The target is DNA-directed RNA polymerase II subunit RPB7 from Chlorarachniophyceae.

Target sequence: MFFLLDRQDKVELPPSCFGKGIEKKISDKLKEKVEGKCTGRYGYTILVARIQKTKKGRLDVVTGNAHFMVNYQAIVFKPYKNEVLPTEVSNVTDQGFWANAGPLEIFISCQHIPSDFVFNATDKEFISKDEAKLIKRGSRCRVKILGMTVDTDKIITVGTMKGSYLGTDQ

Starting minibinder: HFELDLADLGKRMKKIFKGYSTTIKQVAKIFEKASENTDESLKKAKELIKKYKKKSDSIQAEFLGLIIEVIEQQLKENKQ

Predicted starting complex, target first:
């Protein structure tokens, strides 16, 4: 689920950043570039943990900017298929609901909600027919990962609450 | 030479797990208040994380284990 990876990326700095404290500027720019981004290979980069070394900067004579190749360690998050995660519901629609497991957003479509739940548009919730169980913003739900789709800036993860030991107790 | 900033780490850990985990949030709050990034501070942070890791669920424990590894590598580099 979480992995510590050695990575290398390029950081570009304008001339205004040159001089004392350039290491902080490199660090901040790297974090801005890679944190919160995802790739299909490495999953969601959640944290730049350590910066190890940089190579000497190369000056781009057209822009005046410097380019640094930065070696660093990152913690990435890549959920496995069939992994069961505790989640908190963040948004509910008639198509299903979104739930969070740390930095990961998971979509549970109505096809993956047990058929004894009915959507209530007035309260923006799913409620079981016996009214014993409720899925609304803030509800806790155990969800199984079905798959992942990489979008522009984000991993789109799909899950189910259908199955033994899944769903909400409330 | 780049150094590990405990306060920055705590701030970012809190953001990662906001609204979800009390154990990681507690560790993050302590790190945010760290005033120094000395080897002694890093060793104390490692021991604190070990305590919280023991009472964490598997997801939180996995993440905290990686933070311990990061601290250990920084301490090893500082001895060079």
């Amino acid at each position: 689920m979480f992995f510590l990876l050695d990575r290398q990326d390029k950081v570009e700095l304008p001339p205004s950043c040159f001089g004392k404290g350039i290491e902080k500027k490199i660090s901040d720019k790297l974090k801005e570039k890679v944190e919160g981004k995802c790739t299909g290979r490495y999953g969601y980069t959640i944290l730049v943990a350590r910066i190890q070394k940089t190579k000497k900067g190369r000056l781009d004579v057209v822009t005046g900017n410097a380019h640094f190749m930065v070696n660093y360690q990152a913690i990435v998050f890549k959920p496995y298929k069939n992994e069961v995660l505790p989640t908190e519901v963040s948004n509910v629609t008639d198509q299903g609901f979104w739930a969070n497991a740390g930095p990961l957003e998971i979509f549970i479509s109505c096809q993956h909600i047990p058929s004894d739940f009915v959507f209530n548009a007035t309260d923006k919730e799913f409620i079981s027919k016996d009214e014993a169980k409720l899925i609304k913003r803030g509800s806790r739900c155990r969800v199984k990962i079905l798959g992942m789709t990489v979008d522009t800036d984000k991993i789109i993860t799909v899950g189910t609450m259908k199955g033994s030991y899944l769903g909400t107790d409330q | 030479h780049f150094e590990l900033d405990l306060a920055d780490l705590g701030k970012r850990m809190k953001k990662i797990f906001k609204g979800y985990s009390t154990t990681i949030k507690q560790v993050a709050k302590i790190f945010e208040k760290a005033s120094e990034n000395t080897d002694e501070s890093l060793k104390k942070a490692k021991e604190l994380i070990k305590k919280y890791k023991k009472k964490s669920d598997s997801i939180q424990a996995e993440f905290l284990g990686l933070i311990i590894e990061v601290i250990e590598q920084q301490l090893k580099e500082n001895k060079q």

All structures and binding outcomes here are computed predictions, and none has been measured.

## Mutant 1: R12Q+I59F

What does R12Q+I59F do to the strength of the complex? It is predicted to strengthen it. In binder helix 1, Q12 gives up arginine's salt bridge to target E35 but escapes the like charge of target K31. In helix 4, F59 keeps isoleucine's contacts with target M1, F2, L85 and P86 and adds F77, A101 and G102. Either change could be responsible, and both carry forward in the incumbent, the best design so far.

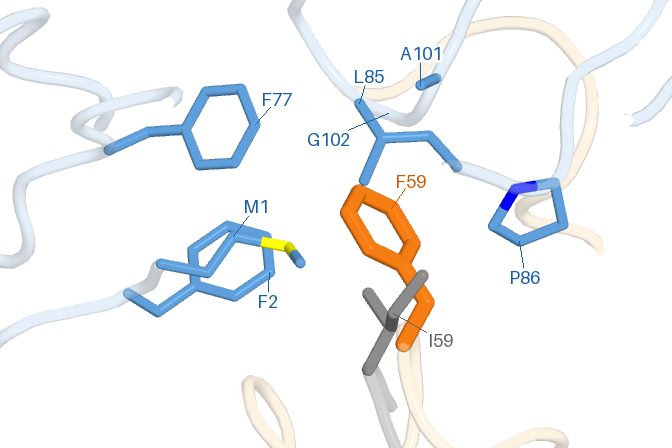
I59F near target F2, F77, L85 and P86, with the old side chain gray, the new one orange and target residues blue. Here and below, any dashes link polar atoms that lie close in one sampled model; a bond that most other predictions lack is treated as absent in the text.

## Mutant 2: H1S+F59V

What's the binding verdict on H1S+F59V? Unfavorable: weaker predicted binding. The binder's first residue loses its backbone hydrogen bond to target K53. The smaller V59 reaches only target P86 and T87, and the binder repositions. Both losses may matter.

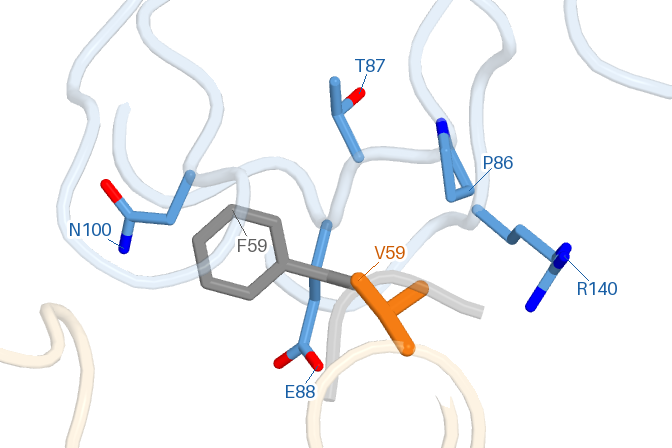
F59V near target P86 and T87, with the old binder laid onto the new pose.

## Mutant 3: Q73K

Would Q73K hurt the binder's grip on the target? Yes, it is expected to weaken binding. Binder Q73, in helix 4, hydrogen-bonds to target R50 and Q73, whereas lysine only grazes target L4 and Q73. It cannot accept a hydrogen bond, and its positive charge probably suits R50 poorly.

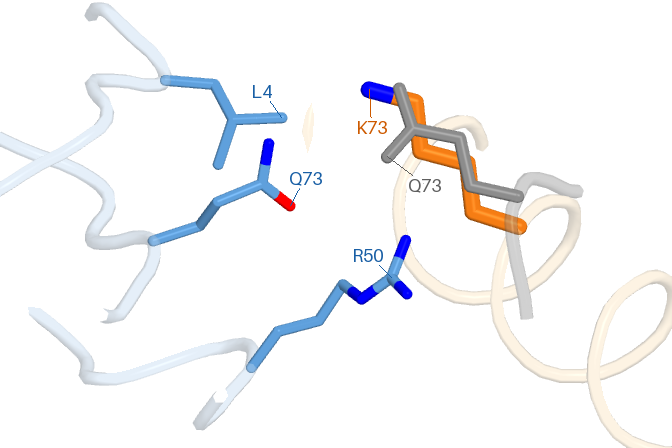
Q73K beside target L4, R50 and Q73.

## Mutant 4: F63N

Could F63N weaken the interaction with the target? Yes, severely, according to the prediction. Binder F63, in helix 4, rests against hydrophobic target F2, I46, L47 and I75. Asparagine hydrogen-bonds to the target F2 backbone but loses the other three, and the binder moves. A small polar group apparently cannot replace the ring.

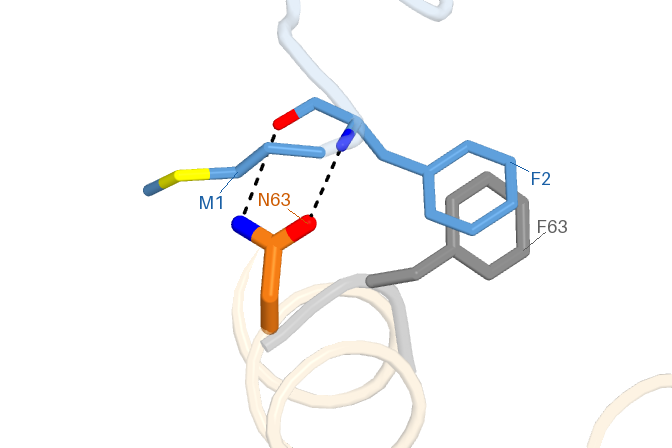
F63N near target M1 and F2, with the old binder laid onto the new pose.

## Mutant 5: F17W

Would F17W be a stronger or a weaker candidate for binding? Neither; it is modelled as about equivalent. In the loop after binder helix 1, tryptophan keeps phenylalanine's contacts with target F2, G102 and P103 but loses I46. The larger ring seems tolerated without benefit, so F17 stays.

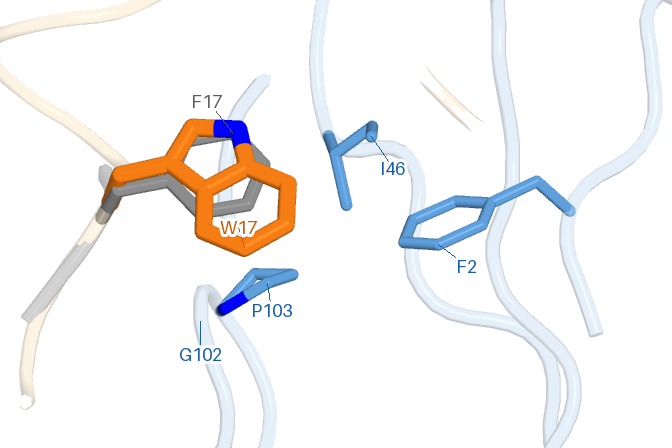
F17W among target F2, I46, G102 and P103.

## Mutant 6: I67F

What does I67F do to the strength of the complex? It greatly weakens it in the prediction. Binder I67, in helix 4, touches only target I75, yet the mutant cannot be placed reliably on the target. The ring may crowd the interface or disturb the binder's fold, but the contacts do not settle this.

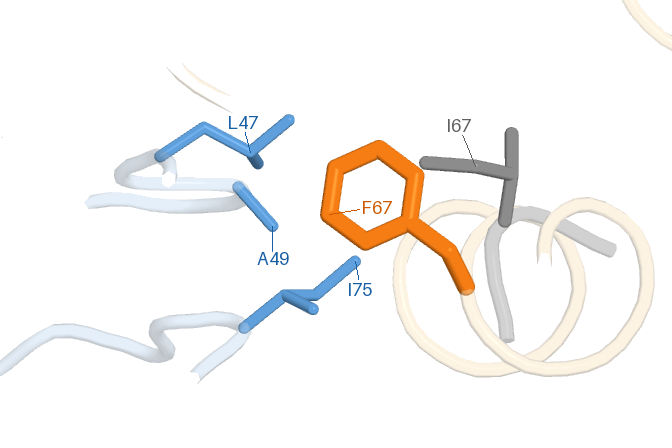
I67F near target L47, A49 and I75, laid onto the earlier design's pose.

## Mutant 7: F2Y

What's the binding verdict on F2Y? Unfavorable: computed binding is weaker. Binder F2, in the N-terminal loop, lies against target R50, I51, Q52 and Y72. Tyrosine leaves the last two for S27, K31 and A49, hydrogen-bonding to K31, while binder L9 loses target L47. The hydroxyl may draw the ring out of a better seat.

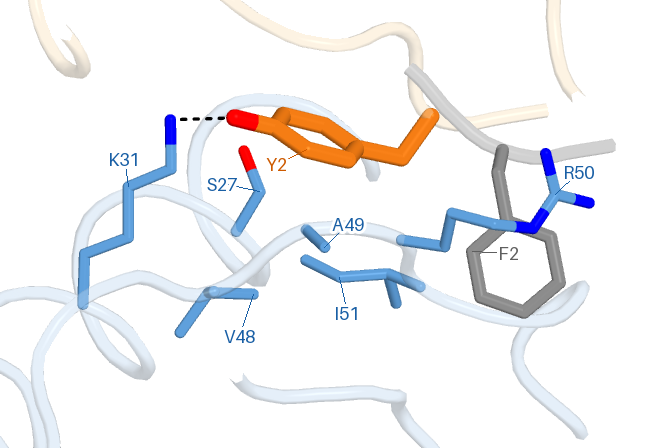
F2Y near target S27, K31, R50 and I51, with the old binder laid onto the new pose.

## Mutant 8: E62I

Would E62I hurt the binder's grip? No, predicted binding holds steady. In binder helix 4, isoleucine still touches target F2 but cannot make glutamate's hydrogen bond to that residue's backbone. The bond appears dispensable, though without a gain the incumbent keeps E62.

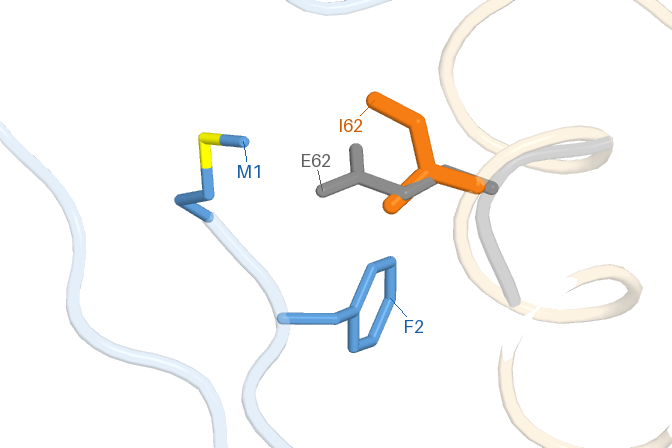
E62I beside target M1 and F2.

## Mutant 9: F2K+F59V

Could F2K+F59V weaken the interaction? Yes, the predicted loss is large. Binder K2 finds no lasting partner, V59 retains only target P86 from phenylalanine's contacts, and the binder settles differently. Its N-terminal backbone also loses hydrogen bonds to target I51 and K53. Removing both rings probably costs two anchors, though their shares cannot be separated.

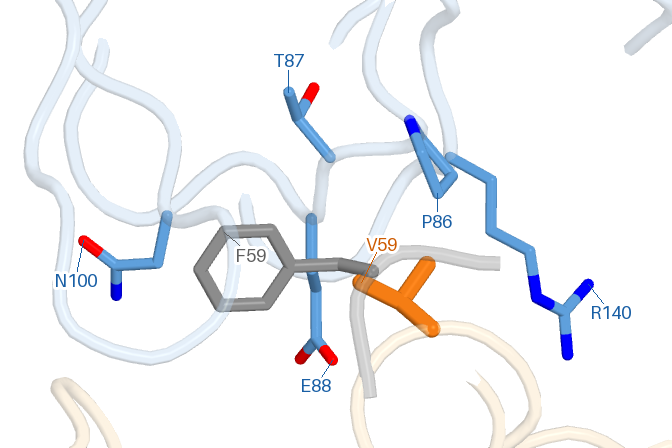
F59V near target P86, T87 and R140, with the old binder laid onto the new pose.

## Mutant 10: Y20F

Would Y20F be a stronger or a weaker candidate? Neither, by prediction. This binder loop residue trades contacts with target P86 and R140 for A101 and G102, while its backbone hydrogen-bonds to R140. The hydroxyl seems to add little, and the incumbent stands.

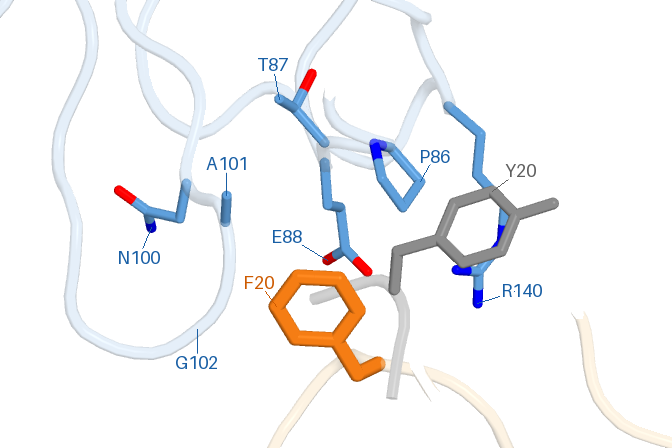
Y20F near target P86, A101, G102 and R140.

## Mutant 11: L66D

What does L66D do to the strength of the complex? It is computed to weaken it drastically. Binder L66, in helix 4, covers target F2, F3, L4 and I75, and with aspartate no trustworthy bound arrangement emerges. Burying a charge against this greasy patch is the likely cost.

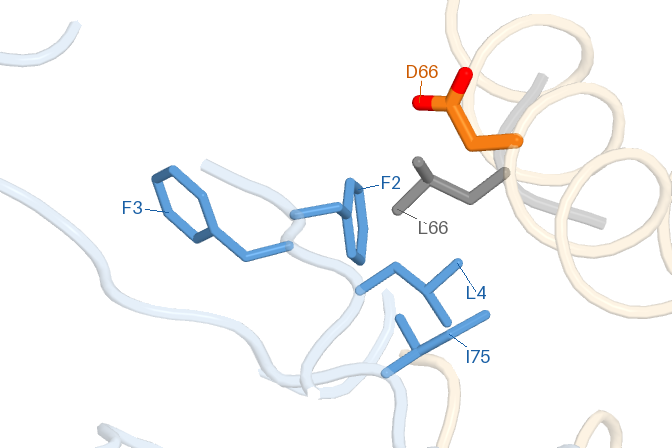
L66D against target F2, F3, L4 and I75, laid onto the earlier design's pose.

## Mutant 12: Y20Q

What's the binding verdict on Y20Q? Indifferent: no real predicted difference. Glutamine leaves target P86 and R140 and hydrogen-bonds to the G102 backbone. Binder position 20 apparently needs no ring, but Y20 remains in the incumbent.

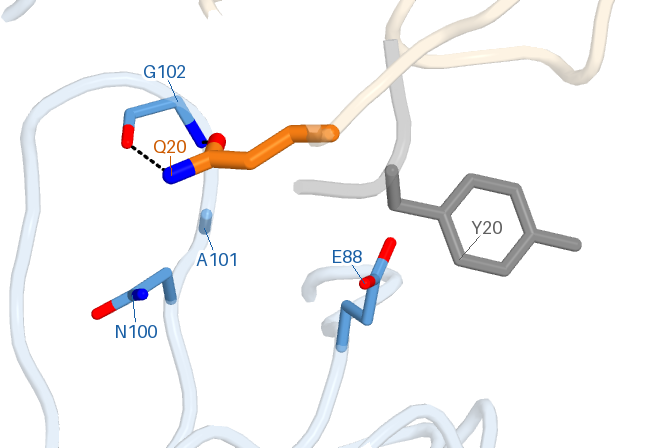
Y20Q near target A101 and G102, with the old binder laid onto the new pose.

## Mutant 13: F63Y

Would F63Y hurt the binder's grip? Yes, modelled binding is far weaker. Tyrosine abandons target I46, L47 and I75 for the patch around F77 and P86, hydrogen-bonding to the P86 backbone as the binder is displaced. Together with F63N, this suggests that the original site rejects polar groups, even on a ring.

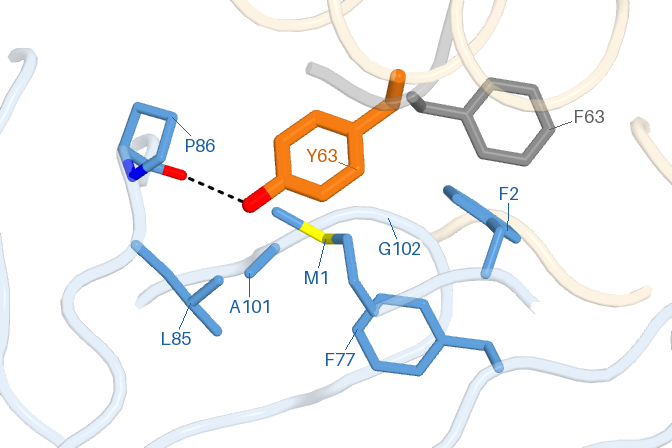
F63Y near target F2, F77 and P86, with the old binder laid onto the new pose.

## Mutant 14: I16M

Could I16M weaken the interaction? Unlikely; it is predicted to strengthen it. In binder helix 1, methionine keeps isoleucine's contacts with target I46 and P103 and exchanges L47 for G36. Its longer, flexible chain may fit this surface more closely. The change joins R12Q+I59F in the new incumbent.

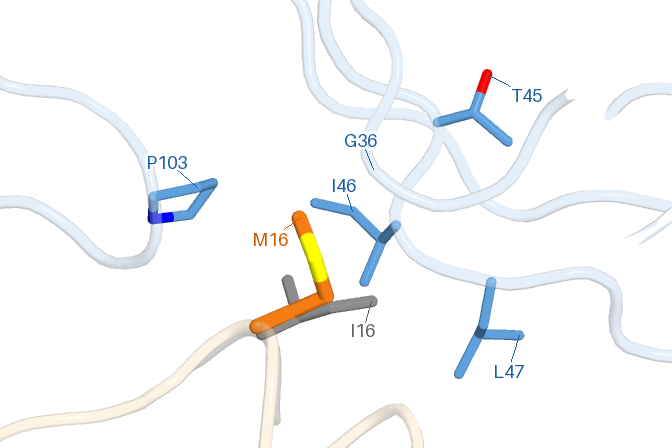
I16M among target G36, I46, L47 and P103.

## Mutant 15: L66R+V70A

Would L66R+V70A be a stronger or a weaker candidate? Much weaker, the prediction says, with no dependable placement on the target. Arginine brings charge to leucine's hydrophobic patch, while alanine shortens binder V70, which in helix 4 meets target L4, A49 and R50. The charge is suspect after L66D, but either change could contribute.

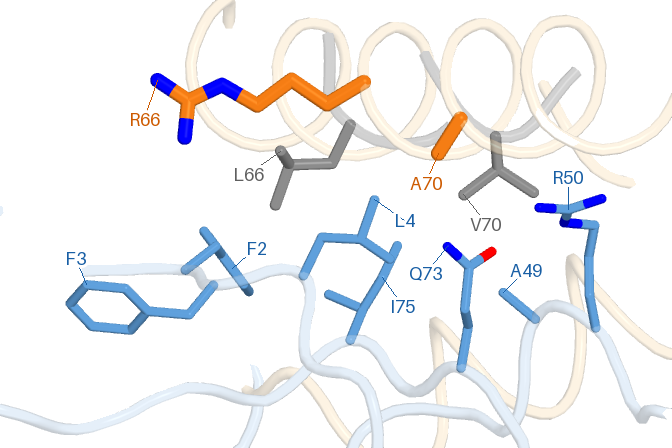
L66R+V70A near target F2, L4, A49 and I75, laid onto the earlier design's pose.

## Mutant 16: I67D+V70T

What does I67D+V70T do to the strength of the complex? It sharply lowers the expected strength, and how the mutant would sit is uncertain. Aspartate replaces a nonpolar partner of target I75, and threonine puts a hydroxyl where valine meets target L4 and A49. The combined polarity probably suits this surface badly.

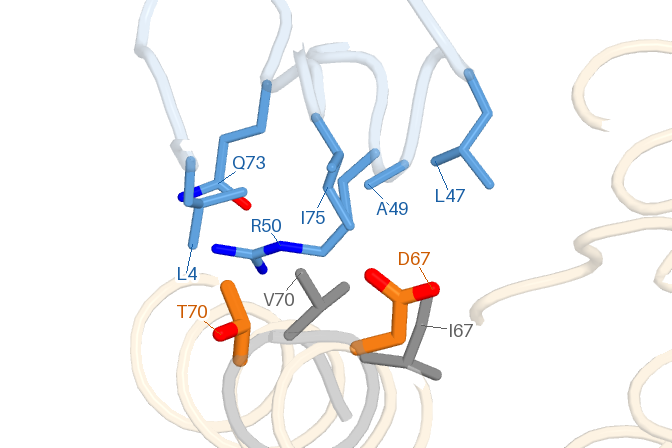
I67D+V70T near target L4, A49 and I75, laid onto the earlier design's pose.

## Mutant 17: I67Y+V70I

What's the binding verdict on I67Y+V70I? Very unfavorable: far weaker predicted binding. Binder Y67 still touches target I75, but I70 holds none of valine's contacts. Salt bridges from binder E3 to target K53 and binder D8 to target K24 also disappear. The extra bulk may be to blame, echoing I67F, although neither change is isolated.

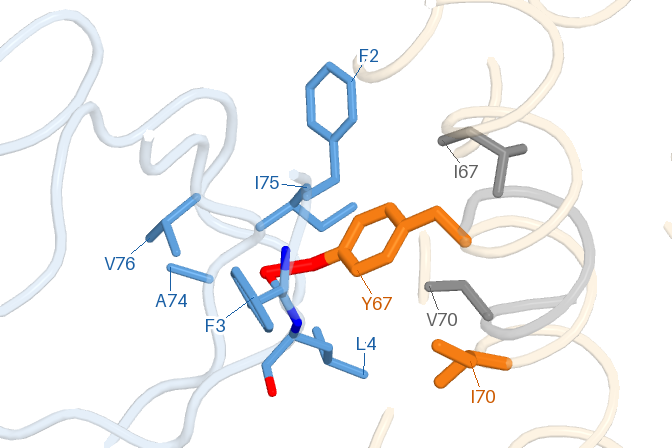
I67Y+V70I near target L4 and I75, with the old binder laid onto the new pose.

## Mutant 18: E62N

Would E62N hurt the binder's grip? No, computed binding stays about level. Asparagine loses target M1 but preserves both the contact with target F2 and the hydrogen bond to its backbone. As with E62I, the charge seems unnecessary, and the incumbent is retained.

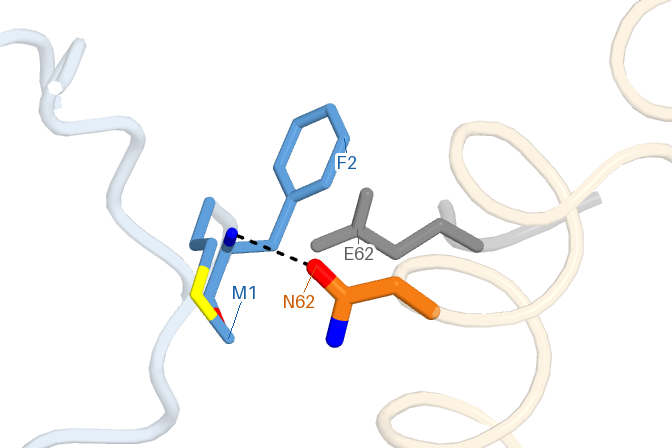
E62N beside target M1 and F2.

## What this target wants

The best design overall is mutant 14, carrying R12Q+I16M+I59F. It is predicted to bind far better than the start, with a confidently modelled interface.

Final sequence: HFELDLADLGKQMKKMFKGYSTTIKQVAKIFEKASENTDESLKKAKELIKKYKKKSDSFQAEFLGLIIEVIEQQLKENKQ

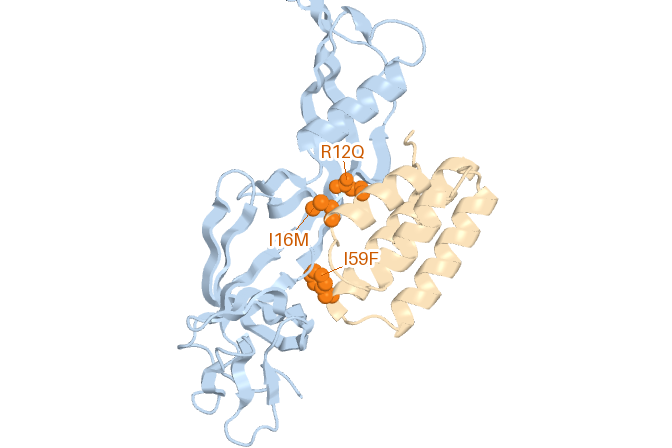
The final complex, with the target pale blue, the binder pale orange and side chains that differ from the start as orange spheres.

The predictions favor a well-fitted hydrophobic face on binder helix 4, with F63, L66 and I67 covering the target's patch of F2, L4, I46, L47 and I75. Binder V70 and F59 flank it, the latter reaching target F77 and P86, though both were altered only alongside other positions.

Around this core, the predictions favor binder F2 against target residues 50 to 52, M16 near target G36 and P103, and neutral, hydrogen-bonding Q73 facing target R50. Binder Q12 may help by removing a positive charge near target K31. Binder positions 17, 20 and 62 tolerate the replacements tried.

They argue against polar groups at binder position 63, charge at 66, rings at 67, tyrosine at 2 and lysine at 73. Here a new hydrogen bond does not appear to repay the loss of a good nonpolar fit.